Redesigning an antibody Fv against an actinomycete HNH endonuclease 5 domain-containing protein

Target sequence: MPKRPCLICGVLSNDSRCPAHQRRRSTMERSRRAQAVAAHRAQHGNWCPGWQRDAHAADDLTADHVTPVAAGGSESGPLQCLCRSCNSRKRDSIERG

Starting Fv: VH: EVKLLESGGGLVQPGGSLKLSCAASGFTFSSYWMNWVRQAPGKGLEWIGEIFRSGGTINYTPSLKDKFIISRDNAKNTLYLQMIKVRSEDTALYYCVRSEEYYGPSDSWGQGTLVTVSA VL: QAVVTQESALTTSPGETVTLTCRSSTGAVTEFSYLNWVQEKPDHLFTGLIGGTSHRLPGVPARFSGSLIGDKAALTITGAQTEDEAIYFCALVVNRTSVFGGGTKLTVL

Here is the predicted structure of the unmutated complex.
């Protein structure tokens, strides 16, 4: 199978990014999400704003895009923090719509 | 076309009570957090508090939380501010303000309603 | 108890670039801070400009931009116009409380 050059460094690989640059991208995304959760906690504590329900205490906050990338949002677009169940409800409502 | 229209302001004596209203139109009211903000004559802006979509959660500026009650009626597209035992320092323009998501911008302000507290 | 600090007044001229800043007593302003910028024109006409630190709201002229400079939020007007003479407030959310800065009076001469 012919390999192709990595989009970032030009090293031949099986994918558009070599394994090193795939790992770097994934690490950067996890870091950005972790920073968003930390900033939210510093500003509001363990607090979920709620998705189609009232705000409530939550210790399982996760950061995700306001507009999911799969639904046309920018990868660098704004993040919001919701608990896992509220993030799942949001994803379900966007996919149905 | 978002419109927010405050009403219910006027002259009130110290120790009195007053309930302000904000009629909302041009958007799905029940989907937005709402705020009250005031501006005393010649002063800057002071955030009073916010109320979440269903009205189940309300946050206030800590020093003001015994002076005001925020509520909403989503069936009437109306936000309320109950003022309790008003004092002369409560004289201000009172604004109804829409917040987008907690992470989103706040973009829409009403024109304000004037409350004057005078003996 | 958070204090949000802005310049009290700035003067610029038509066509110039001017930058207003917004500092928090509770720490650095970052891209994840819950912050926005609002313009007040006479008589008490408030219009949102920037949501978050950099998102220009719909209908806001392109000469307005939001950014970070060091530990502060910044509002930049590139090519100021006489109609930009106004008071500019930033608001920051800390501990579920929105705190307004004192406002910057921008004069365009």
């Amino acid at each position: 199978m012919p390999k192709r050059p990595c989009l970032i460094c030009g090293v031949l690989s099986n994918d558009s990014r070599c394994p090193a640059h795939q790992r770097r991208r994934s690490t950067m995304e996890r870091s950005r999400r972790a920073q968003a959760v930390a900033a939210h906690r510093a500003q509001h504590g363990n607090w979920c704003p709620g998705w189609q329900r009232d705000a409530h205490a939550a210790d399982d906050l996760t950061a995700d895009h306001v507009t999911p990338v799969a639904a046309g949002g920018s990868e660098s677009g704004p993040l919001q923090c919701l608990c896992r169940s509220c993030n799942s409800r949001k994803r379900d409502s966007i996919e149905r719509g | 076309e978002v419109k927010l229209l405050e009403s219910g302001g006027g002259l009130v004596q110290p120790g009195g009570s007053l309930k302000l209203s904000c009629a909302a139109s041009g958007f799905t009211f029940s989907s937005y957090w709402m705020n009250w903000v005031r501006q005393a004559p010649g002063k800057g802006l002071e955030w009073i508090g916010e109320i979440f979509r269903s009205g189940g959660t309300i946050n206030y500026t800590p020093s003001l939380k015994d002076k005001f009650i925020i509520s909403r009626d989503n069936a009437k597209n109306t936000l309320y501010l109950q003022m309790i035992k008003v004092r002369s320092e409560d004289t201000a323009l009172y604004y109804c303000v829409r917040s987008e998501e907690y992470y989103g911008p706040s973009d829409s302000w009403g024109q304000g309603t004037l409350v004057t507290v005078s003996a | 108890q958070a204090v949000v600090t802005q310049e009290s007044a700035l003067t610029t001229s038509p066509g110039e670039t001017v930058t207003l800043t917004c500092r928090s007593s509770t720490g650095a302003v970052t891209e994840f801070s819950y912050l926005n910028w609002v313009q007040e024109k006479p008589d008490h006409l408030f219009t949102g400009l920037i949501g978050g630190t950099s998102h220009r709201l719909p209908g806001v002229p392109a000469r307005f931009s939001g950014s970070l400079i060091g530990d502060k939020a910044a509002l930049t007007i590139t090519g100021a116009q006489t109609e930009d003479e106004a008071i500019y407030f930033c608001a920051l959310v800390v501990n579920r409380t929105s705190v307004f800065g004192g406002g910057t009076k921008l004069t365009v001469l």

The site on this HNH endonuclease 5 domain-containing protein includes a helical stretch (R32, Q35, A36, A39, H40, Q43, H44), a loop (W47 and P49 through A55), further loop residues (V66, T67, P78) and a short strand (L79, Q80, C81). All structures and binding outcomes here are computed predictions, and nothing has been assayed.

HC and LC mark the binder's heavy and light chains, and residues without either label belong to the target. Numbering runs sequentially along each chain, not by an antibody scheme. Each variant is built on the best design so far, which I call the current lead.

1. The thing to know about HC F52A + LC R96M is that it weakens the predicted interaction with the target. It removes a ring from CDR-H2 and a positive charge from CDR-L3. Neither the starting design nor this variant can be placed reliably on the target, so no contacts explain the drop. The starting design remains the current lead.

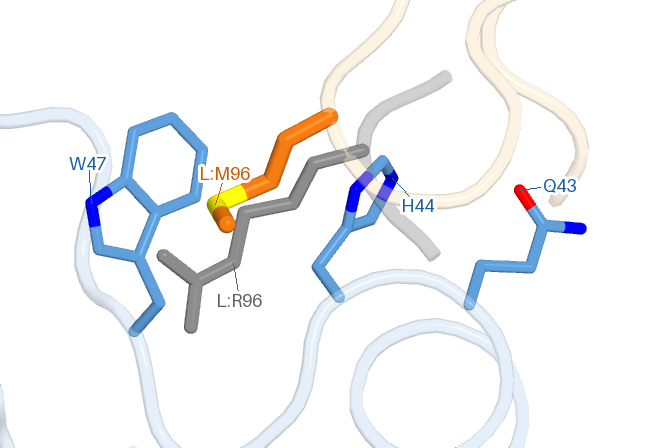
LC R96M near target Q43, H44 and W47, with the old side chain gray, the new one orange and target residues blue. Here and below, any dashes link polar atoms that lie close in one sampled model; the text counts only contacts that most of the models share.

2. According to the structural model, LC F32L + LC S33T decreases binding. In CDR-L1, an aromatic ring becomes a smaller aliphatic group and its neighbor gains a methyl. The binding geometry is still uncertain, so I can't blame either substitution, and both are dropped.

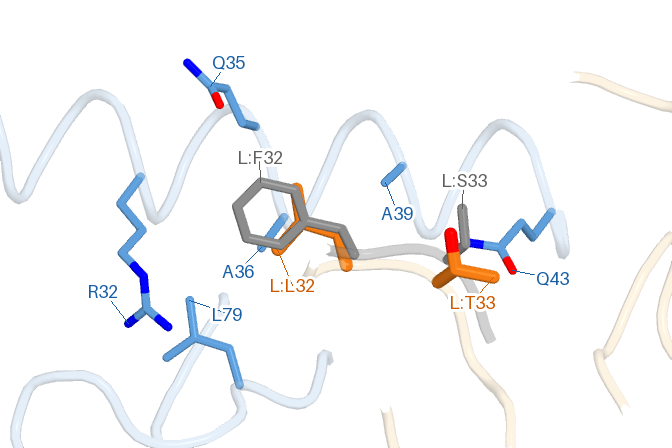
LC F32L + LC S33T with target R32, Q35, A36, A39, Q43 and L79.

3. Next to the current lead, the HC Y103R variant is predicted to bind worse. A flexible cation is apparently a poor replacement for this CDR-H3 tyrosine, though without a trustworthy pose the structural cause is unknown. The tyrosine stays.

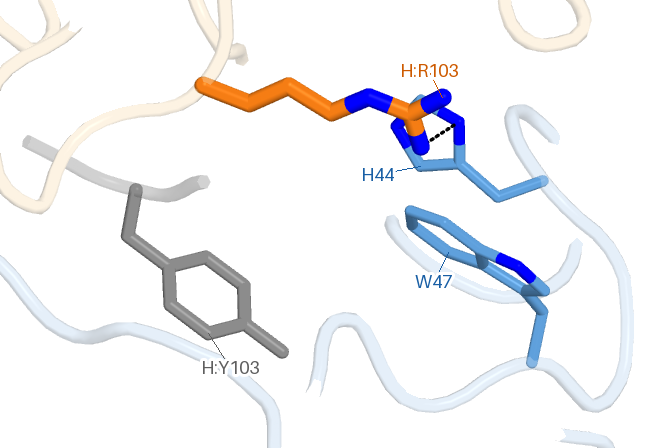
HC Y103R near target H44 and W47, with the old binder laid onto the new pose.

4. For HC E101T + LC G52Y, predicted affinity is improved. A defined pose now emerges, with HC T101 in CDR-H3 resting against V66 and LC Y52 in CDR-L2 covering V66 and P78. Removing a charge and adding a ring both plausibly suit this nonpolar patch, but their contributions can't be separated. The pair becomes the current lead.

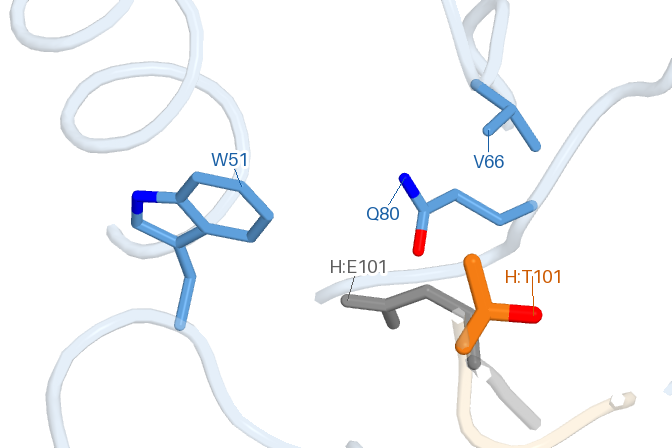
HC E101T with target W51, V66 and Q80.

5. The model suggests that HC Y102V + LC F32W leaves affinity lower than before. In the current lead, HC Y102 hydrogen-bonds to H44 and lies against H44, W47 and P49. LC F32 sits along the helix at R32, Q35, A36 and A39, with its backbone bonded to Q43. The variant loses a reliable pose, perhaps because valine lacks reach or tryptophan is too bulky, and is discarded.

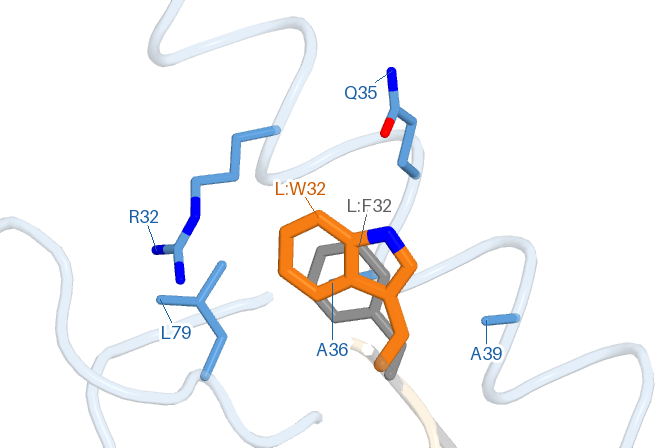
LC F32W with target R32, Q35, A36, A39 and L79.

6. HC E100D + HC Y103K, both in CDR-H3, weakens predicted binding. HC E100 only grazes V66, whereas HC Y103 hydrogen-bonds to H40 and the C81 backbone and leans on Q80. The variant has no dependable pose. I suspect the lost tyrosine, since arginine there also did poorly, but this pair doesn't prove it. Neither change is kept.

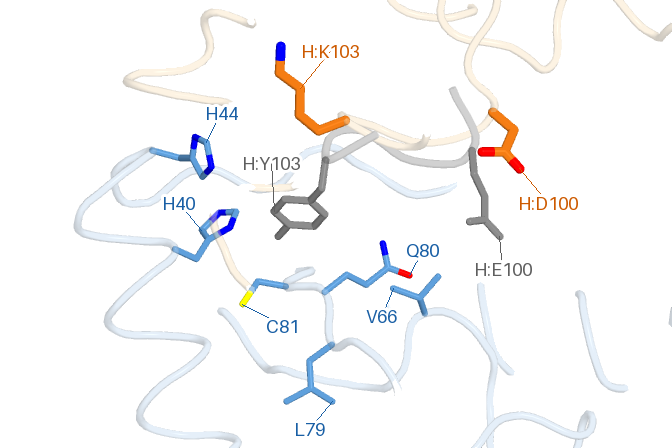
HC Y103K + HC E100D with target H40, H44, V66 and the L79 to C81 strand.

7. The thing to know about HC F52T + LC R96E is that it greatly weakens the predicted interaction. HC F52 had been lying over G50, R53 and D54, and LC R96 against W47. With the ring gone and the charge reversed, the model no longer settles on a pose. Either change could be responsible, and the current lead stands.

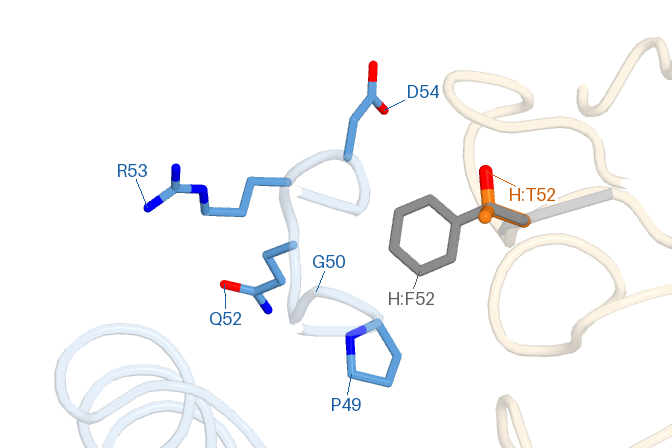
HC F52T near target P49, G50, Q52, R53 and D54, with the variant laid onto the earlier design's pose.

8. According to the structural model, HC R53Q increases binding. This CDR-H2 residue keeps its contact with W51 and adds a hydrogen bond to the Q52 backbone. Elsewhere, HC F52 picks up W51 and LC R96 bonds to the H44 backbone. A neutral amide that both donates and accepts hydrogen bonds seems well suited to the loop's exposed backbone. This is the new current lead.

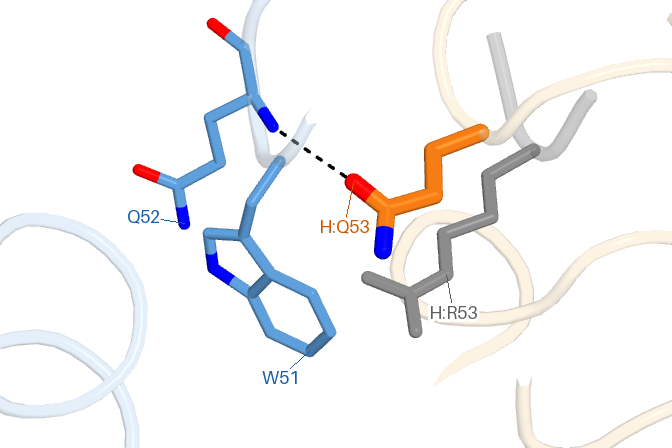
HC R53Q with target W51 and Q52.

9. Next to the current lead, the LC Y52F variant is predicted to bind about equally well. The ring still covers V66 and P78 and also reaches Q80, which suggests the hydroxyl is dispensable. The pose shifts, so that HC F52 trades G50, W51 and R53 for A55, while HC Q53 gains hydrogen bonds to R53 and D54. With no net gain, tyrosine is retained.

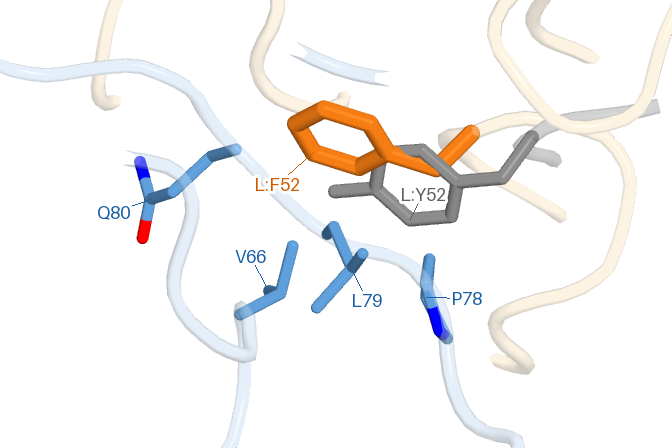
LC Y52F with target V66, P78, L79 and Q80.

10. For HC F52A + LC F32Y, predicted affinity is compromised. HC A52 merely brushes D54 and A55, where the ring had covered G50, W51, R53 and D54. LC Y32 holds Q35, A36 and A39 but loses R32 and the backbone bond to Q43. In the shifted pose, HC W33 and HC Q53 find new hydrogen bonds while HC T57 lets go of A55. Both substituted sites lose contact, so the blame is unresolved and neither change carries forward.

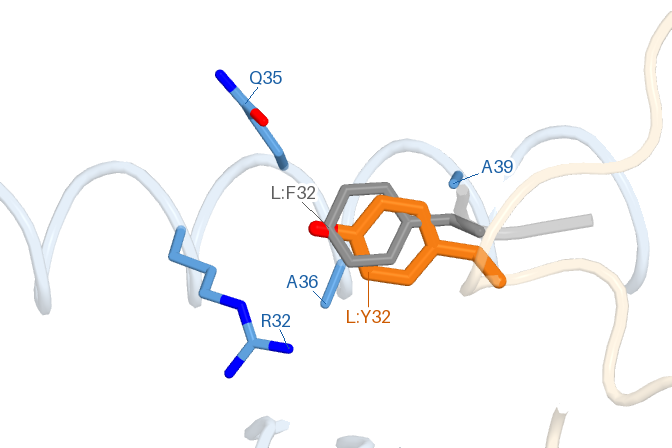
LC F32Y with target R32, Q35, A36 and A39.

11. The model suggests that LC F32S leaves affinity far lower than before. Of the ring's nonpolar contacts, serine keeps only A39. It forms hydrogen bonds with H40 and H44, but the pose moves, and HC F52 and HC T57 lose contacts on the loop. Alanines leave a shallow, greasy face on a helix, and this lone substitution suggests that polar bonds can't replace a ring covering it. Phenylalanine stays.

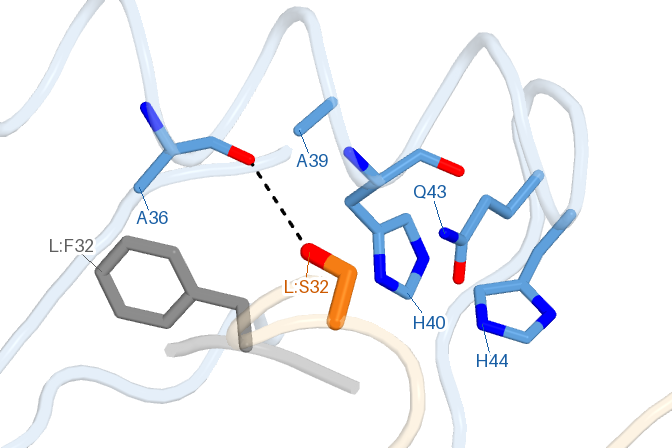
LC F32S with target A36, A39, H40, Q43 and H44, with the old binder laid onto the new pose.

12. HC Y102F in CDR-H3 leaves predicted binding roughly as is. The ring remains against H44, W47 and P49, while the hydrogen bond to H44 goes, as do the HC W33 contact with P49 and the LC F32 bond to Q43. The hydroxyl apparently contributes little overall. The current lead is unchanged.

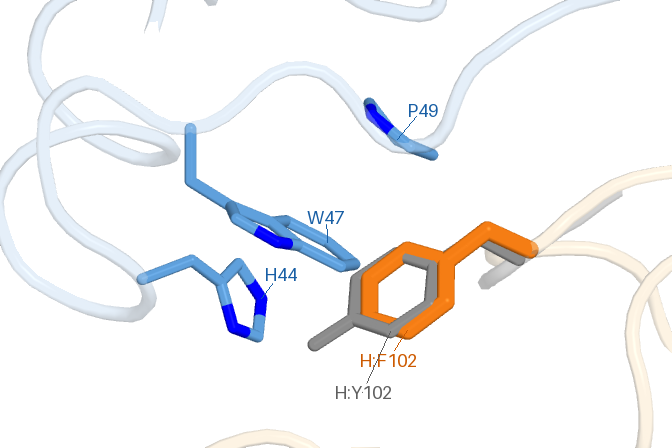
HC Y102F with target H44, W47 and P49.

13. The thing to know about HC G56N + HC Y102D is that it sharply weakens the predicted interaction. HC G56 had only skimmed D54, and HC Y102 had been nestled against H44, W47 and P49. No reliable pose survives. A short carboxylate may be costly to bury there, or CDR-H2 may need glycine's flexibility. Both substitutions are dropped.

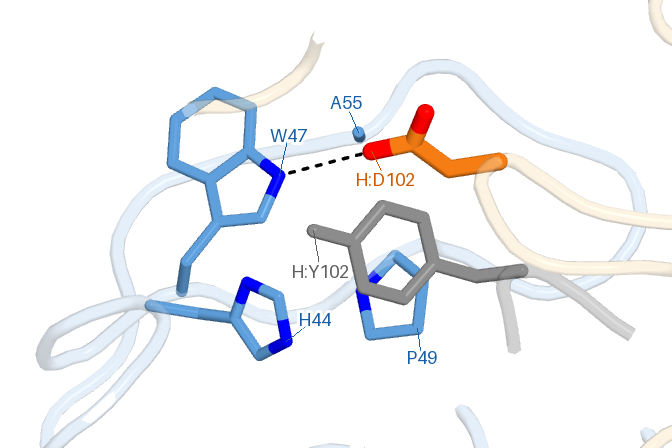
HC Y102D with target H44, W47, P49 and A55.

14. According to the structural model, HC S54G + HC S99R increases binding. HC 54 gives up its hydrogen bond to D54, and HC 99 has no consistent target contact before or after, so direct contacts don't explain the gain. The effect may come through loop shape, since HC W33 moves from P49 to W51, and HC F52 from G50 and W51 to W47 and P49. The pair becomes the current lead.

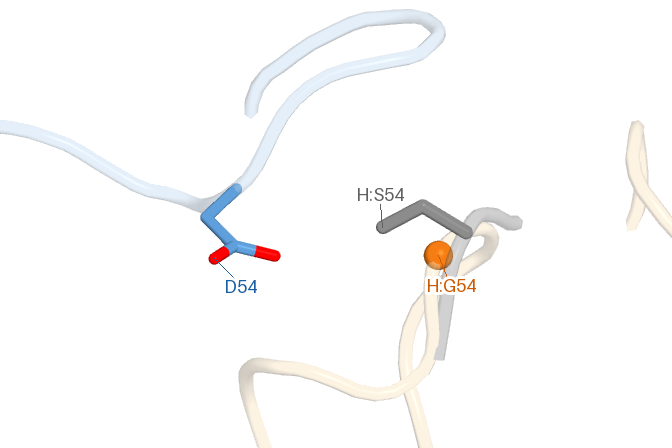
HC S54G with target D54.

15. Next to the current lead, the HC S31D + HC F52S + HC Y102Q variant is predicted to bind better. HC D31 in CDR-H1 rests on Q52, which serine hardly reached. HC S52 exchanges the ring's contacts with W47, P49 and A55 for a hydrogen bond to D54. HC Q102 leaves H44, keeps P49 and hydrogen-bonds to W47.

The pose shifts, and HC W33 and HC Q53 release W51 and bond to the P49 backbone. Smaller polar side chains may let the target loop settle differently, though no single substitution can take the credit. All three carry forward.

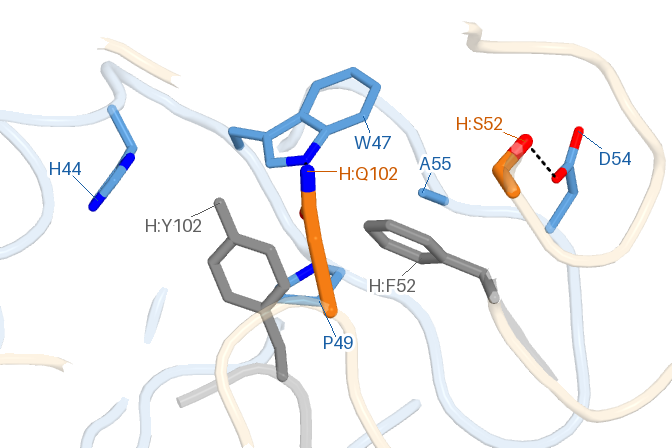
HC Y102Q + HC F52S with target H44, W47, P49, D54 and A55.

16. For HC T101V + LC R96T, predicted affinity is compromised. HC T101 now lies against W51, and valine touches P49 instead. LC 96 loses its faint contact with H44, and LC Y34 no longer rests on H40. Valine is nearly threonine's shape, so the hydroxyl may matter, but the LC change confounds that reading. Neither is kept.

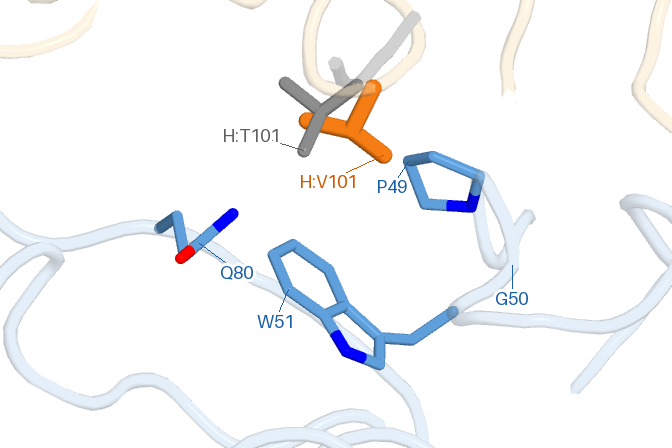
HC T101V with target P49, G50, W51 and Q80.

17. The model suggests that HC G54A + LC Y34F leaves affinity lower than before. HC A54 keeps the backbone bond that glycine now makes to D54 and adds some packing there. LC F34 in CDR-L1 holds H44 but loses both the hydrogen bond and the ring contact with H40. HC Y103 also leaves H40, and LC F32 leaves R32. The missing hydroxyl is my main suspect, although it isn't tested alone. The current lead stands.

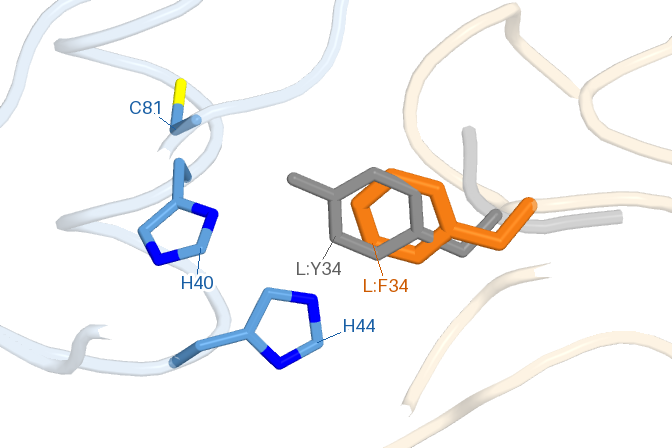
LC Y34F with target H40, H44 and C81.

18. HC S52D in CDR-H2 weakens predicted binding. Serine hydrogen-bonded to D54, whereas aspartate puts a negative charge beside it. The new side chain engages A55, and CDR-L1 gains some hydrogen bonds, but HC Q53 and HC G56 lose their backbone bonds to D54. Charge repulsion is the likely cause, and serine stays.

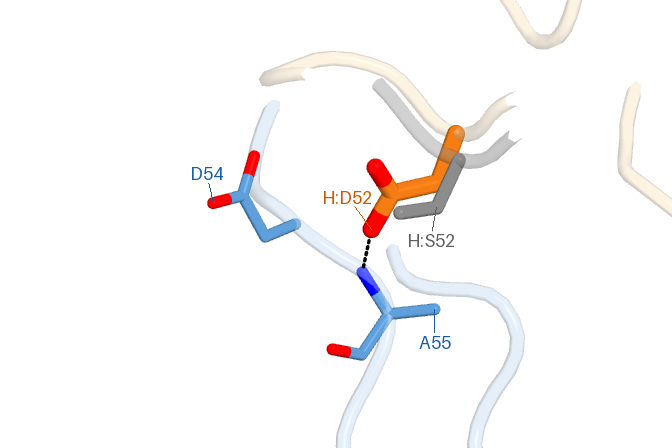
HC S52D with target D54 and A55.

The best design overall is variant 15, which carries HC S31D + F52S + R53Q + S54G + S99R + E101T + Y102Q and LC G52Y. It has a confidently modelled interface and is predicted to bind far better than the start.

Final Fv: VH: EVKLLESGGGLVQPGGSLKLSCAASGFTFSDYWMNWVRQAPGKGLEWIGEISQGGGTINYTPSLKDKFIISRDNAKNTLYLQMIKVRSEDTALYYCVRRETQYGPSDSWGQGTLVTVSA VL: QAVVTQESALTTSPGETVTLTCRSSTGAVTEFSYLNWVQEKPDHLFTGLIGYTSHRLPGVPARFSGSLIGDKAALTITGAQTEDEAIYFCALVVNRTSVFGGGTKLTVL

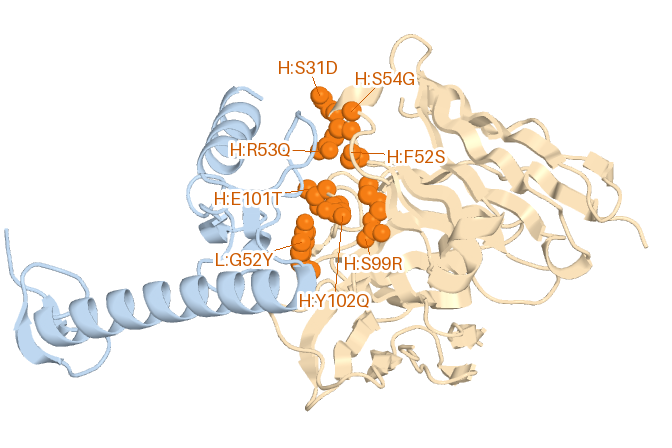
The final complex, with the target pale blue, the binder pale orange and side chains that differ from the start as orange spheres.

So what does this target want? On its helix, the predictions favor aromatic side chains: phenylalanine at LC 32 across R32, Q35, A36 and A39, and tyrosines at LC 34 and HC 103 against H40 and H44. LC E31 adds a salt bridge to R32, though it is never varied. The V66 and P78 patch takes a ring at LC 52, with tyrosine and phenylalanine doing about equally well.

On the W47 to A55 loop, they favor neutral hydrogen-bonding groups alongside the ring of HC W33. HC S52, HC Q53 and the backbones of HC G54 and HC G56 surround D54, while HC T101 meets W51 and HC Q102 bonds to W47. Among the retained substitutions, only HC R53Q is shown to help on its own.

The predictions argue against an acid at HC 52 next to D54, a small polar residue at LC 32, and a cation at HC 103. More tentatively, because the evidence comes from paired substitutions, they disfavor aspartate or valine at HC 102, replacing LC R96, and removing the hydroxyl from LC Y34 or HC T101.